# Swapping side chains on a minibinder for a fungal HhH-GPD protein

The starting design is a 69-residue minibinder with three helices. Its second and third helices lie against a largely helical, hydrophobic patch on the target, an HhH-GPD domain-containing protein from Agaricales. Every structure and outcome here is computed, and none is measured.

Target sequence: MCRISPLLEEQIADSPWKLLVVVTLLNKTAGTLAIPAFWRILARWPTPLDLSKADEEELVSTIRHLGTQTIRAKRLIALSRSYIREPPSAYDLRPSKRPSLSSSNRRGSRFFDSSKNTKNISYPATPISHLPGAGPYALDSYRIFCTTHDDPTCEEWKVVMPTDKELIRYLKWKWAFFETLEWSPTKGPTDTITVSYLTKLFVELEDNKLST

Starting binder sequence: SVEESLALYEEQVRLLREALEAGSVLAFDRAWLSAVSGARQMTSPEVRQRLREAVEAFVKEFLEWRAQQ

On binder helix 2, Trp32 nestles among the target's Trp173, Phe177, Leu201, Phe202 and Leu205. On helix 3, Val59 and Leu63 cover the area around target Val195, while Arg48 and Arg52 form salt bridges with target Glu206. Below, residues numbered above 69 always belong to the target, and lower numbers belong to the binder unless marked otherwise. Each mutant is made from the running best and compared with it, beginning with this design.

1. What do Ala35Trp, Phe62Ile and Arg66Gln do together? Prediction: the combination is very harmful, and the mutant has no reliable placement on the target. In the starting design, Ala35 on helix 2 sits against Phe202. On helix 3, Phe62 touches Phe177 and Leu198, and Arg66 hydrogen bonds to the backbone of Phe178. Tryptophan may be too large for the alanine's space, but its effect cannot be separated from the other swaps.

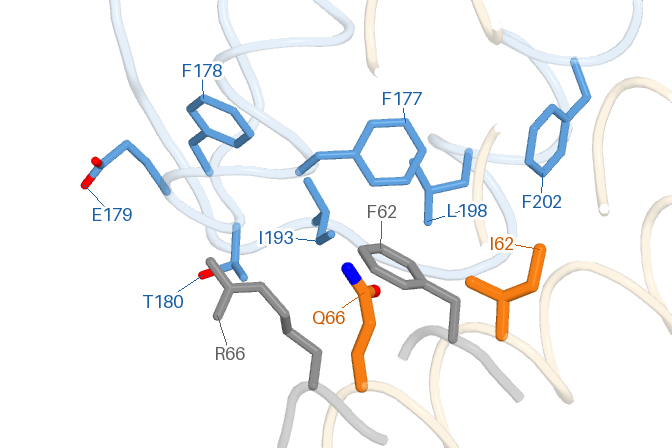
Arg66Gln and Phe62Ile near target Phe177, Phe178, Thr180 and Leu198, with old side chains in gray, new ones in orange and target residues in blue. Throughout, dashed lines are the polar contacts of just the one model drawn; the description keeps to bonds found in a majority of the models.

2. How does Val59Tyr fare on helix 3? Prediction: the mutant underperforms in silico. Valine rests against Val195 and Leu198. Tyrosine keeps both, reaches Thr199 and hydrogen bonds to the backbone of Leu198, while nearby Phe62 loses touch with Leu198. The large ring may fit less comfortably than compact valine despite its added contacts.

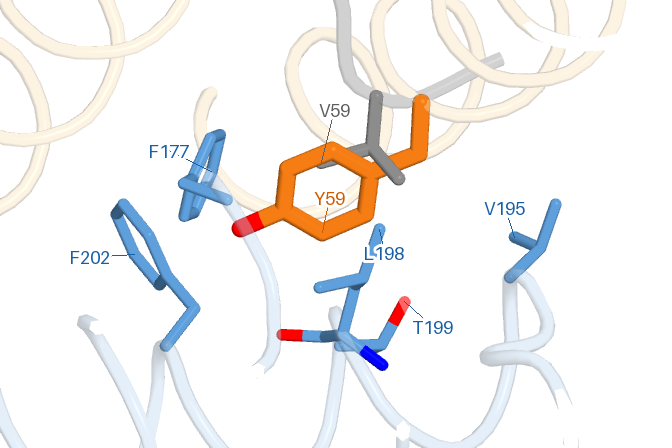
Val59Tyr beside target Val195, Leu198 and Thr199.

3. What follows from Asp29Phe, Leu33Gln and Leu63Phe? Prediction: modelled binding is greatly reduced. On helix 2, position 29 trades Trp173 for Tyr170 and Phe177, and position 33 keeps Trp173 but loses the target's Pro6. On helix 3, Phe63 retains the leucine's contacts with Ile193, Thr194 and Val195 and adds Leu198. These modest shifts do not explain so large a drop or single out a swap.

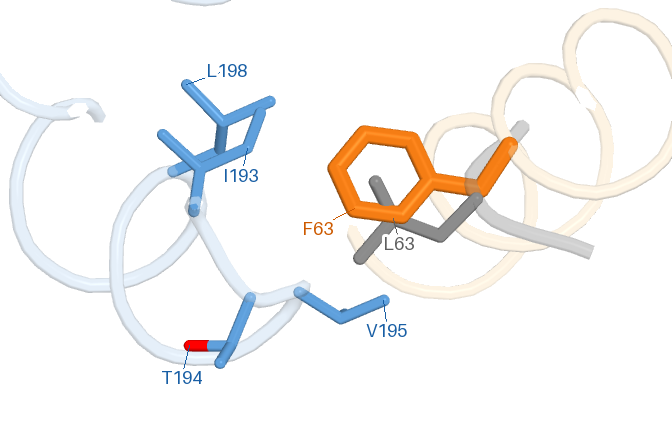
Leu63Phe with target Ile193, Thr194, Val195 and Leu198.

4. What about Ala7Glu, Tyr9Leu and Trp32Phe? Prediction: the set is computed to be strongly unfavorable, with no convincing bound arrangement. Ala7 and Tyr9 lie on helix 1 and have no lasting target contact, whereas Trp32 sits at the heart of the aromatic patch. A smaller ring plausibly leaves that space underfilled, although the helix 1 swaps could also disturb the binder's own fold.

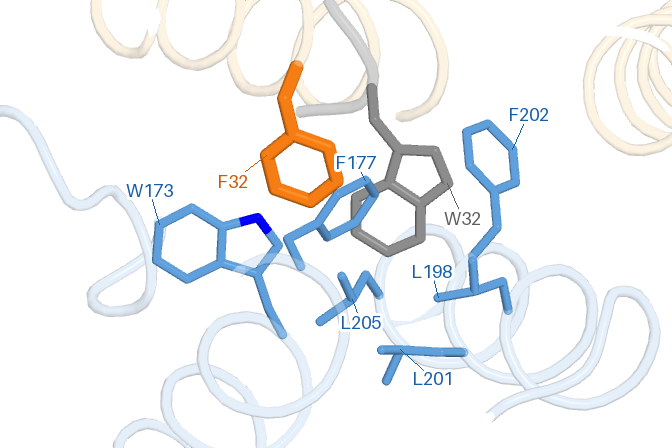
Trp32Phe, laid onto the earlier design's pose, among target Trp173, Phe177, Leu201, Phe202 and Leu205.

5. Where do Met42Trp, Arg52Phe and Leu63Ala lead? Prediction: this mutant underperforms badly in silico, and its position on the target is uncertain. Met42 is a loop residue with no steady target partner. Arg52 lies against Phe202 and Val203 and pairs with Glu206, a salt bridge that phenylalanine cannot make. Alanine at 63 would cover less of the stretch from Ile193 to Val195. Either loss could contribute.

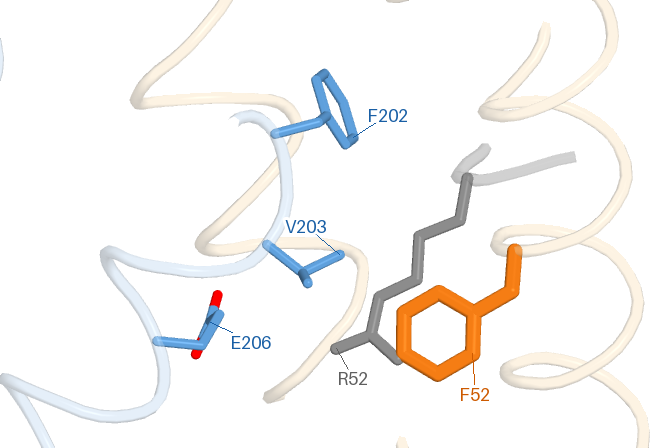
Arg52Phe near target Phe202, Val203 and Glu206.

6. How do Phe28Leu, Leu33Arg and Phe62Leu compare with the running best? Prediction: modelled binding is essentially unchanged, and the swaps are not kept. Position 28 on helix 2 grazes Phe177 with either side chain. Arg33 gives up the target's Pro6 and Trp173 for a salt bridge with target Glu10, and Leu62 holds Phe177 but not Leu198. Elsewhere, Trp32 gains Leu198, Leu51 gains Phe202 and Glu56 gains Thr199, while Arg48 loses its bridge to Glu206. The gains and losses may roughly cancel.

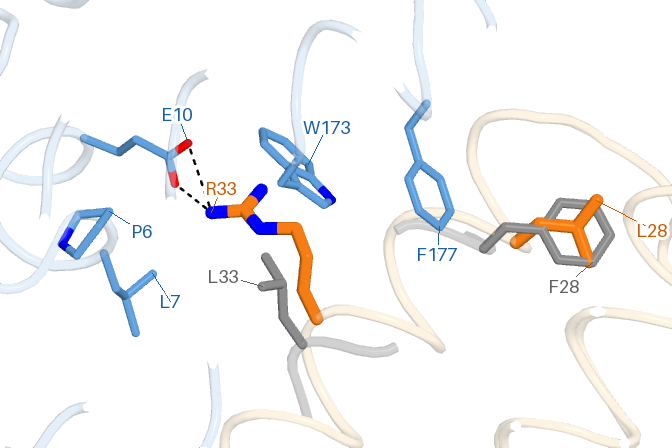
Leu33Arg and Phe28Leu with target Pro6, Glu10, Trp173 and Phe177.

7. What happens with Arg52Glu, Val59Ile and Leu63Asp, all on helix 3? Prediction: together they are very harmful, leaving no dependable model of the complex. Glutamate would put a negative charge where Arg52 pairs with the negative Glu206. Aspartate would put another where Leu63 covers Ile193 and Val195, and isoleucine adds bulk beside Val195 and Leu198. The charges are the likelier culprits, though neither is tested alone.

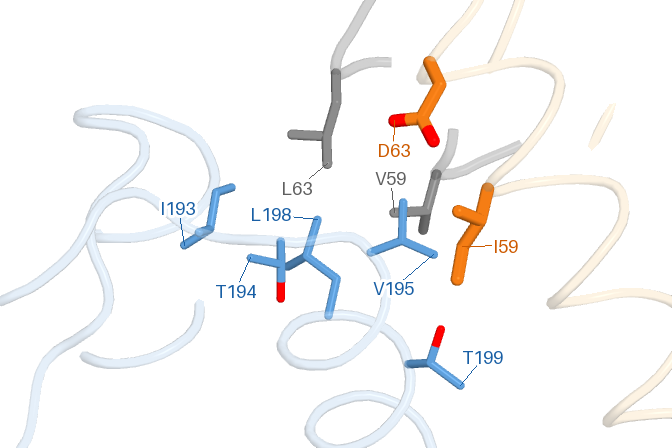
Leu63Asp and Val59Ile, laid onto the earlier design's pose, beside target Ile193, Val195 and Leu198.

8. What does Glu56Thr do on its own? Prediction: computed binding is sharply reduced, and the mutant cannot be placed with confidence. Glu56, on helix 3, only brushes Val195 and Thr199, so its contacts do not explain the result. Threonine branches close to the backbone and generally suits helices less well than glutamate, which is one possible cause.

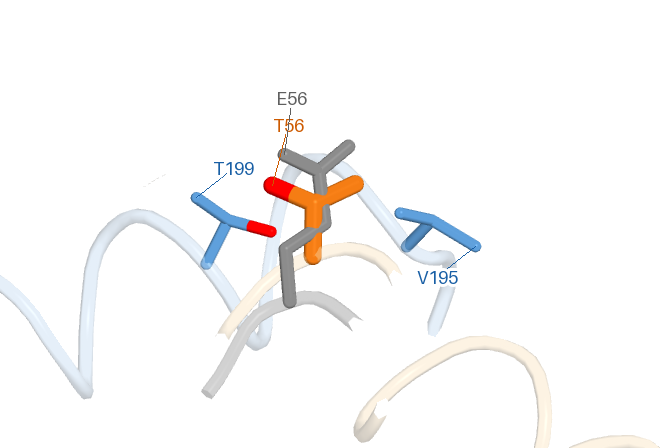
Glu56Thr near target Val195 and Thr199.

9. How does the design respond to Arg40Tyr on helix 2? Prediction: the swap is computed to be highly unfavorable, with no clear binding geometry. Arg40 hydrogen bonds to the backbone of Leu205 and lies along Glu206 and Lys209. Backbone oxygens near the end of a helix are good partners for a flexible, positive side chain, and a stiff tyrosine ring probably cannot serve them as well.

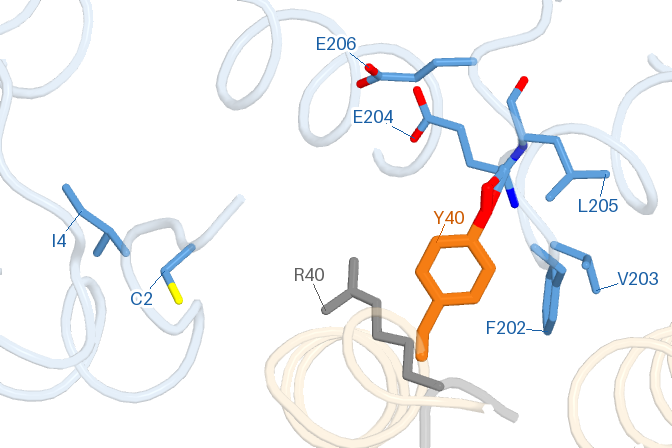
Arg40Tyr with target Cys2, Ile4, Leu205 and Glu206.

10. What comes of Ala39Met, Arg40Met and Arg66Gly? Prediction: the mutant falls far behind in silico and finds no well-defined seat. Ala39 on helix 2 fits against Phe202 and Glu206, where methionine may be crowded. Arg40 and Arg66 hydrogen bond to the target backbone at Leu205 and Phe178 respectively, and neither replacement has a side chain able to do so. The blame cannot be divided among them.

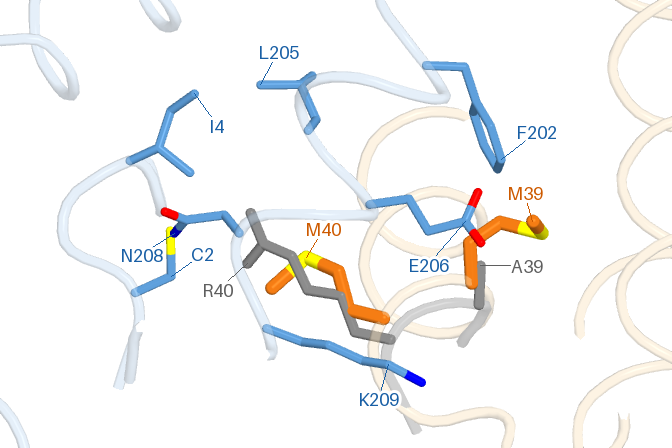
Arg40Met and Ala39Met, laid onto the earlier design's pose, near target Phe202, Leu205, Glu206 and Lys209.

11. What is the effect of Leu26Glu, Ala57Gly and Glu61Lys? Prediction: modelled binding is greatly improved, and this mutant becomes the running best, with all three swaps carried forward. Position 26 is on helix 2 and the others are on helix 3, and none holds a steady target contact before or after. Elsewhere, Arg40 gains Asn208, while Val25 loses Phe178, Phe62 loses Leu198, and Arg66 loses its hydrogen bond to Phe178. The contacts do not account for the gain. Altered surface charge or a subtle adjustment of the helices might, but no single swap can take the credit.

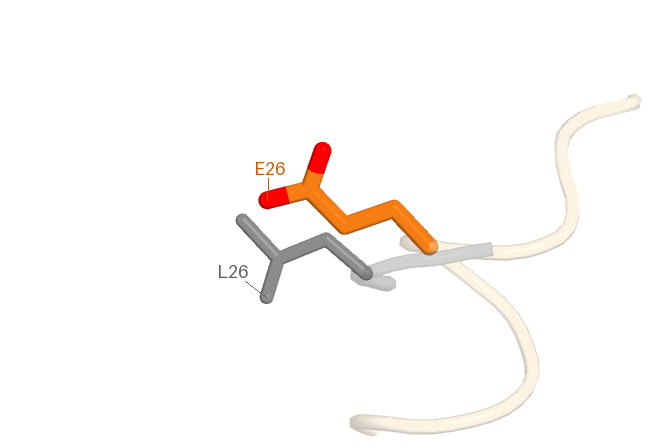
Leu26Glu, with no target residue close enough to be drawn.

12. How do Ala39Pro, Val55Ala and Leu63Gln fare? Prediction: they are very harmful as a group, and no trustworthy bound structure emerges. Ala39 and the helix 3 residue Val55 both touch Phe202, and Leu63 covers Ile193 through Val195. Proline tends to break a helix, alanine offers less surface than valine, and glutamine makes a nonpolar position polar. Any of these could be responsible.

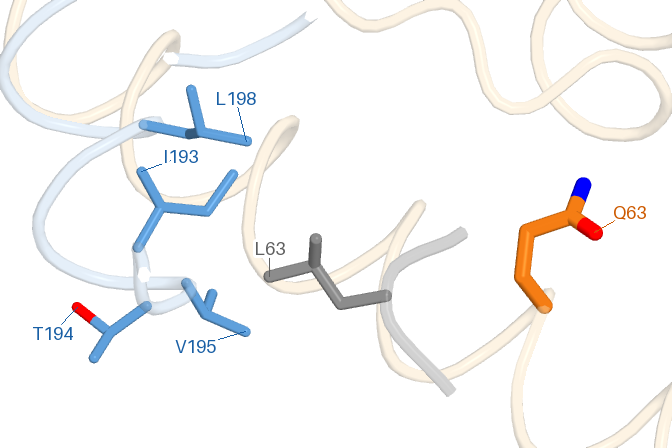
Leu63Gln, laid onto the earlier design's pose, with target Ile193, Thr194, Val195 and Leu198.

13. What do Val59Phe, Lys60Met and Leu63Asn bring? Prediction: the trio is computed to be strongly unfavorable, and how it would sit is unresolved. All the original side chains meet Val195 from helix 3, with Val59 also touching Leu198. A ring at 59 may fit poorly, as suspected for tyrosine, and asparagine at 63 would give up hydrophobic contact. Neither explanation is isolated here.

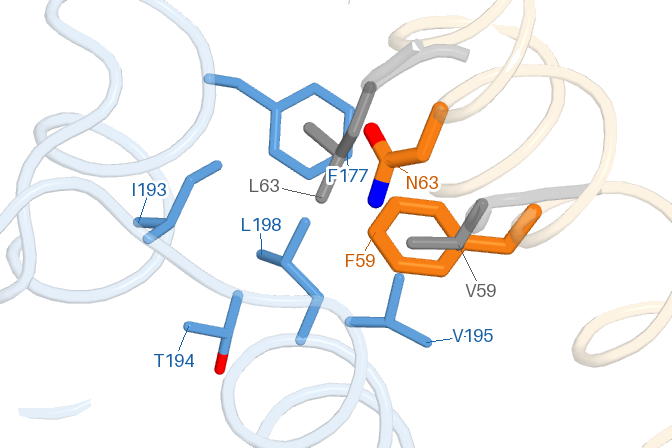
Val59Phe and Leu63Asn beside target Phe177, Ile193, Val195 and Leu198.

14. What happens with Ser37Ala on helix 2? Prediction: computed binding is reduced. Serine has no persistent target contact, and alanine only skims the target's Ile4. Alanine normally suits a helix well, and the contacts offer no clear reason for the decline.

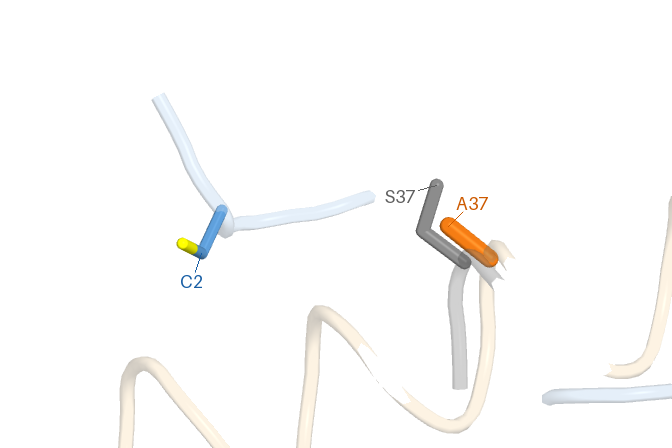
Ser37Ala near target Cys2.

15. How does Asp29Tyr compare with the running best? Prediction: it underperforms in silico. Asp29 rests against Trp173 and Phe177, and tyrosine keeps both while adding Phe178. Val25 and Arg66 recover their interactions with Phe178, though Arg66 leaves Thr180. Adding a ring to an aromatic patch looks attractive, but its bulk may keep helix 2 from settling closely.

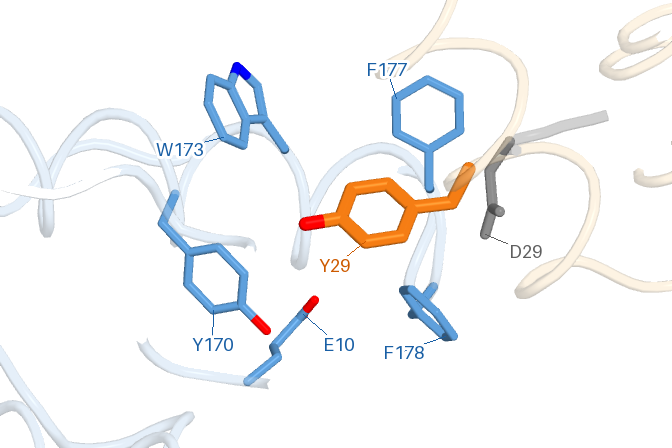
Asp29Tyr among target Tyr170, Trp173, Phe177 and Phe178.

16. How does Asp29Gly compare with the running best? Prediction: it outperforms in silico and is carried forward in the new running best. With the side chain gone, the backbone at 29 hydrogen bonds to Trp173. Around it, Glu26 gains Phe178, Arg30 gains Trp173 and Trp32 gains Leu198. Glycine probably lets helix 2 approach the target's rings more closely while removing a charge from beside them. That reading also fits the poorer results with tyrosine and, in combination, phenylalanine at this position.

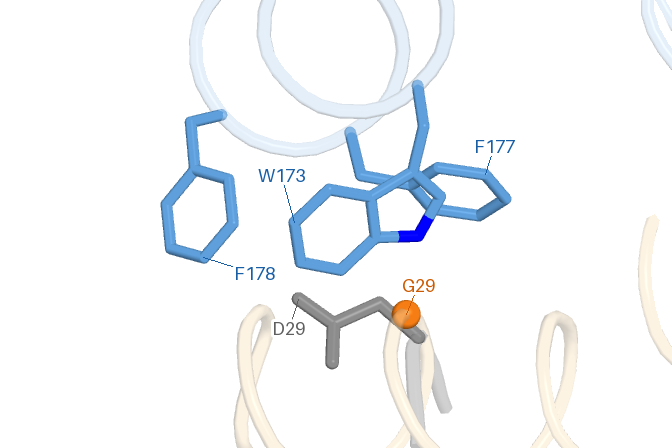
Asp29Gly with target Trp173, Phe177 and Phe178.

17. What does Ser37Leu do? Prediction: the swap is harmless but brings no clear gain, so the running best stands. Where serine has no steady target partner, leucine lightly touches the target's Ile4 and Leu7. Elsewhere, Arg52 loses Val203. Such glancing contact at the rim probably buries too little surface to matter.

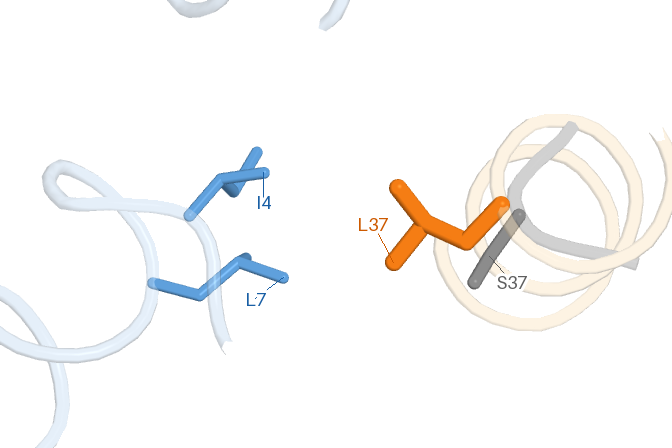
Ser37Leu near target Ile4 and Leu7.

18. What about Ser37Glu? Prediction: modelled binding is about unchanged, and serine stays. Glutamate, like serine, makes no lasting target contact, and Arg52 again loses Val203. Both a hydrophobic and a charged side chain are tolerated here, which suggests a peripheral position and leaves the alanine result unexplained.

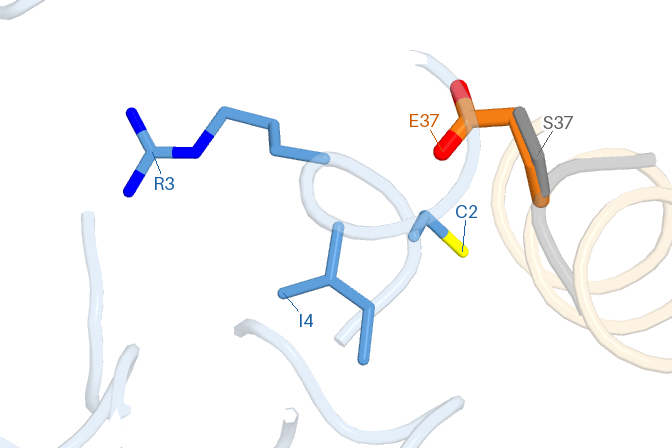
Ser37Glu beside target Cys2, Arg3 and Ile4.

The best design overall is mutant 16, which carries Leu26Glu, Asp29Gly, Ala57Gly and Glu61Lys. It far outperforms the starting design in silico, and its interface is predicted with confidence.

Final binder sequence: SVEESLALYEEQVRLLREALEAGSVEAFGRAWLSAVSGARQMTSPEVRQRLREAVEGFVKKFLEWRAQQ

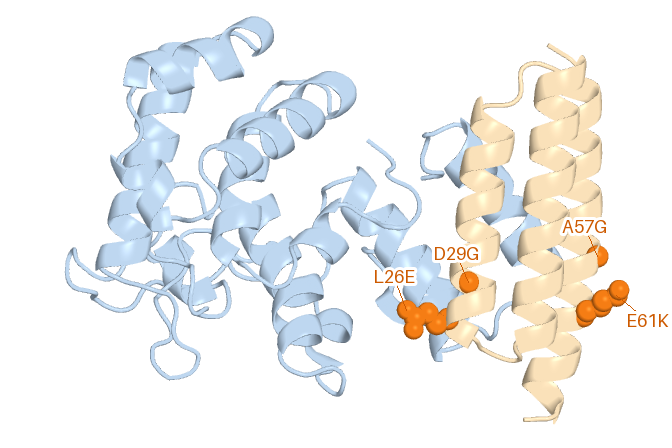
The whole final complex, with the target in pale blue, the binder in pale orange and the side chains that differ from the start as orange spheres.

So what does this target want? The predictions favor a hydrophobic center built around the binder's Trp32, which meets Trp173, Phe177, Leu198, Leu201, Phe202 and Leu205. Small nonpolar side chains at Ala35, Val36, Ala39 and Val55 surround Phe202, and glycine at 29 brings the binder's backbone to Trp173. Along helix 3, compact Val59 and aliphatic Leu63 cover the area around Val195. Every mutant that changes Leu63 does far worse, although each also carries other swaps.

At the edges, the predictions favor keeping arginines. In the final model, Arg48 and Arg52 pair with Glu206, and Arg30 pairs with the target's Glu10. Arg40 hydrogen bonds to the backbone of Leu205 and Glu206, and Arg66 to that of Phe177 and Phe178. Glu26, Gly57 and Lys61 are favored as a set, and Glu56 is worth keeping despite its modest contact.

The predictions argue against aromatic rings at binder positions 29 and 59, tyrosine at 40, threonine at 56 and alanine at 37. Less directly, since the evidence comes from combined swaps, they discourage shrinking Trp32, replacing Ala35, Ala39 or Arg52, and making position 63 polar. Overall, they favor a close fit against the target's aromatic patch over larger side chains that merely touch more of it.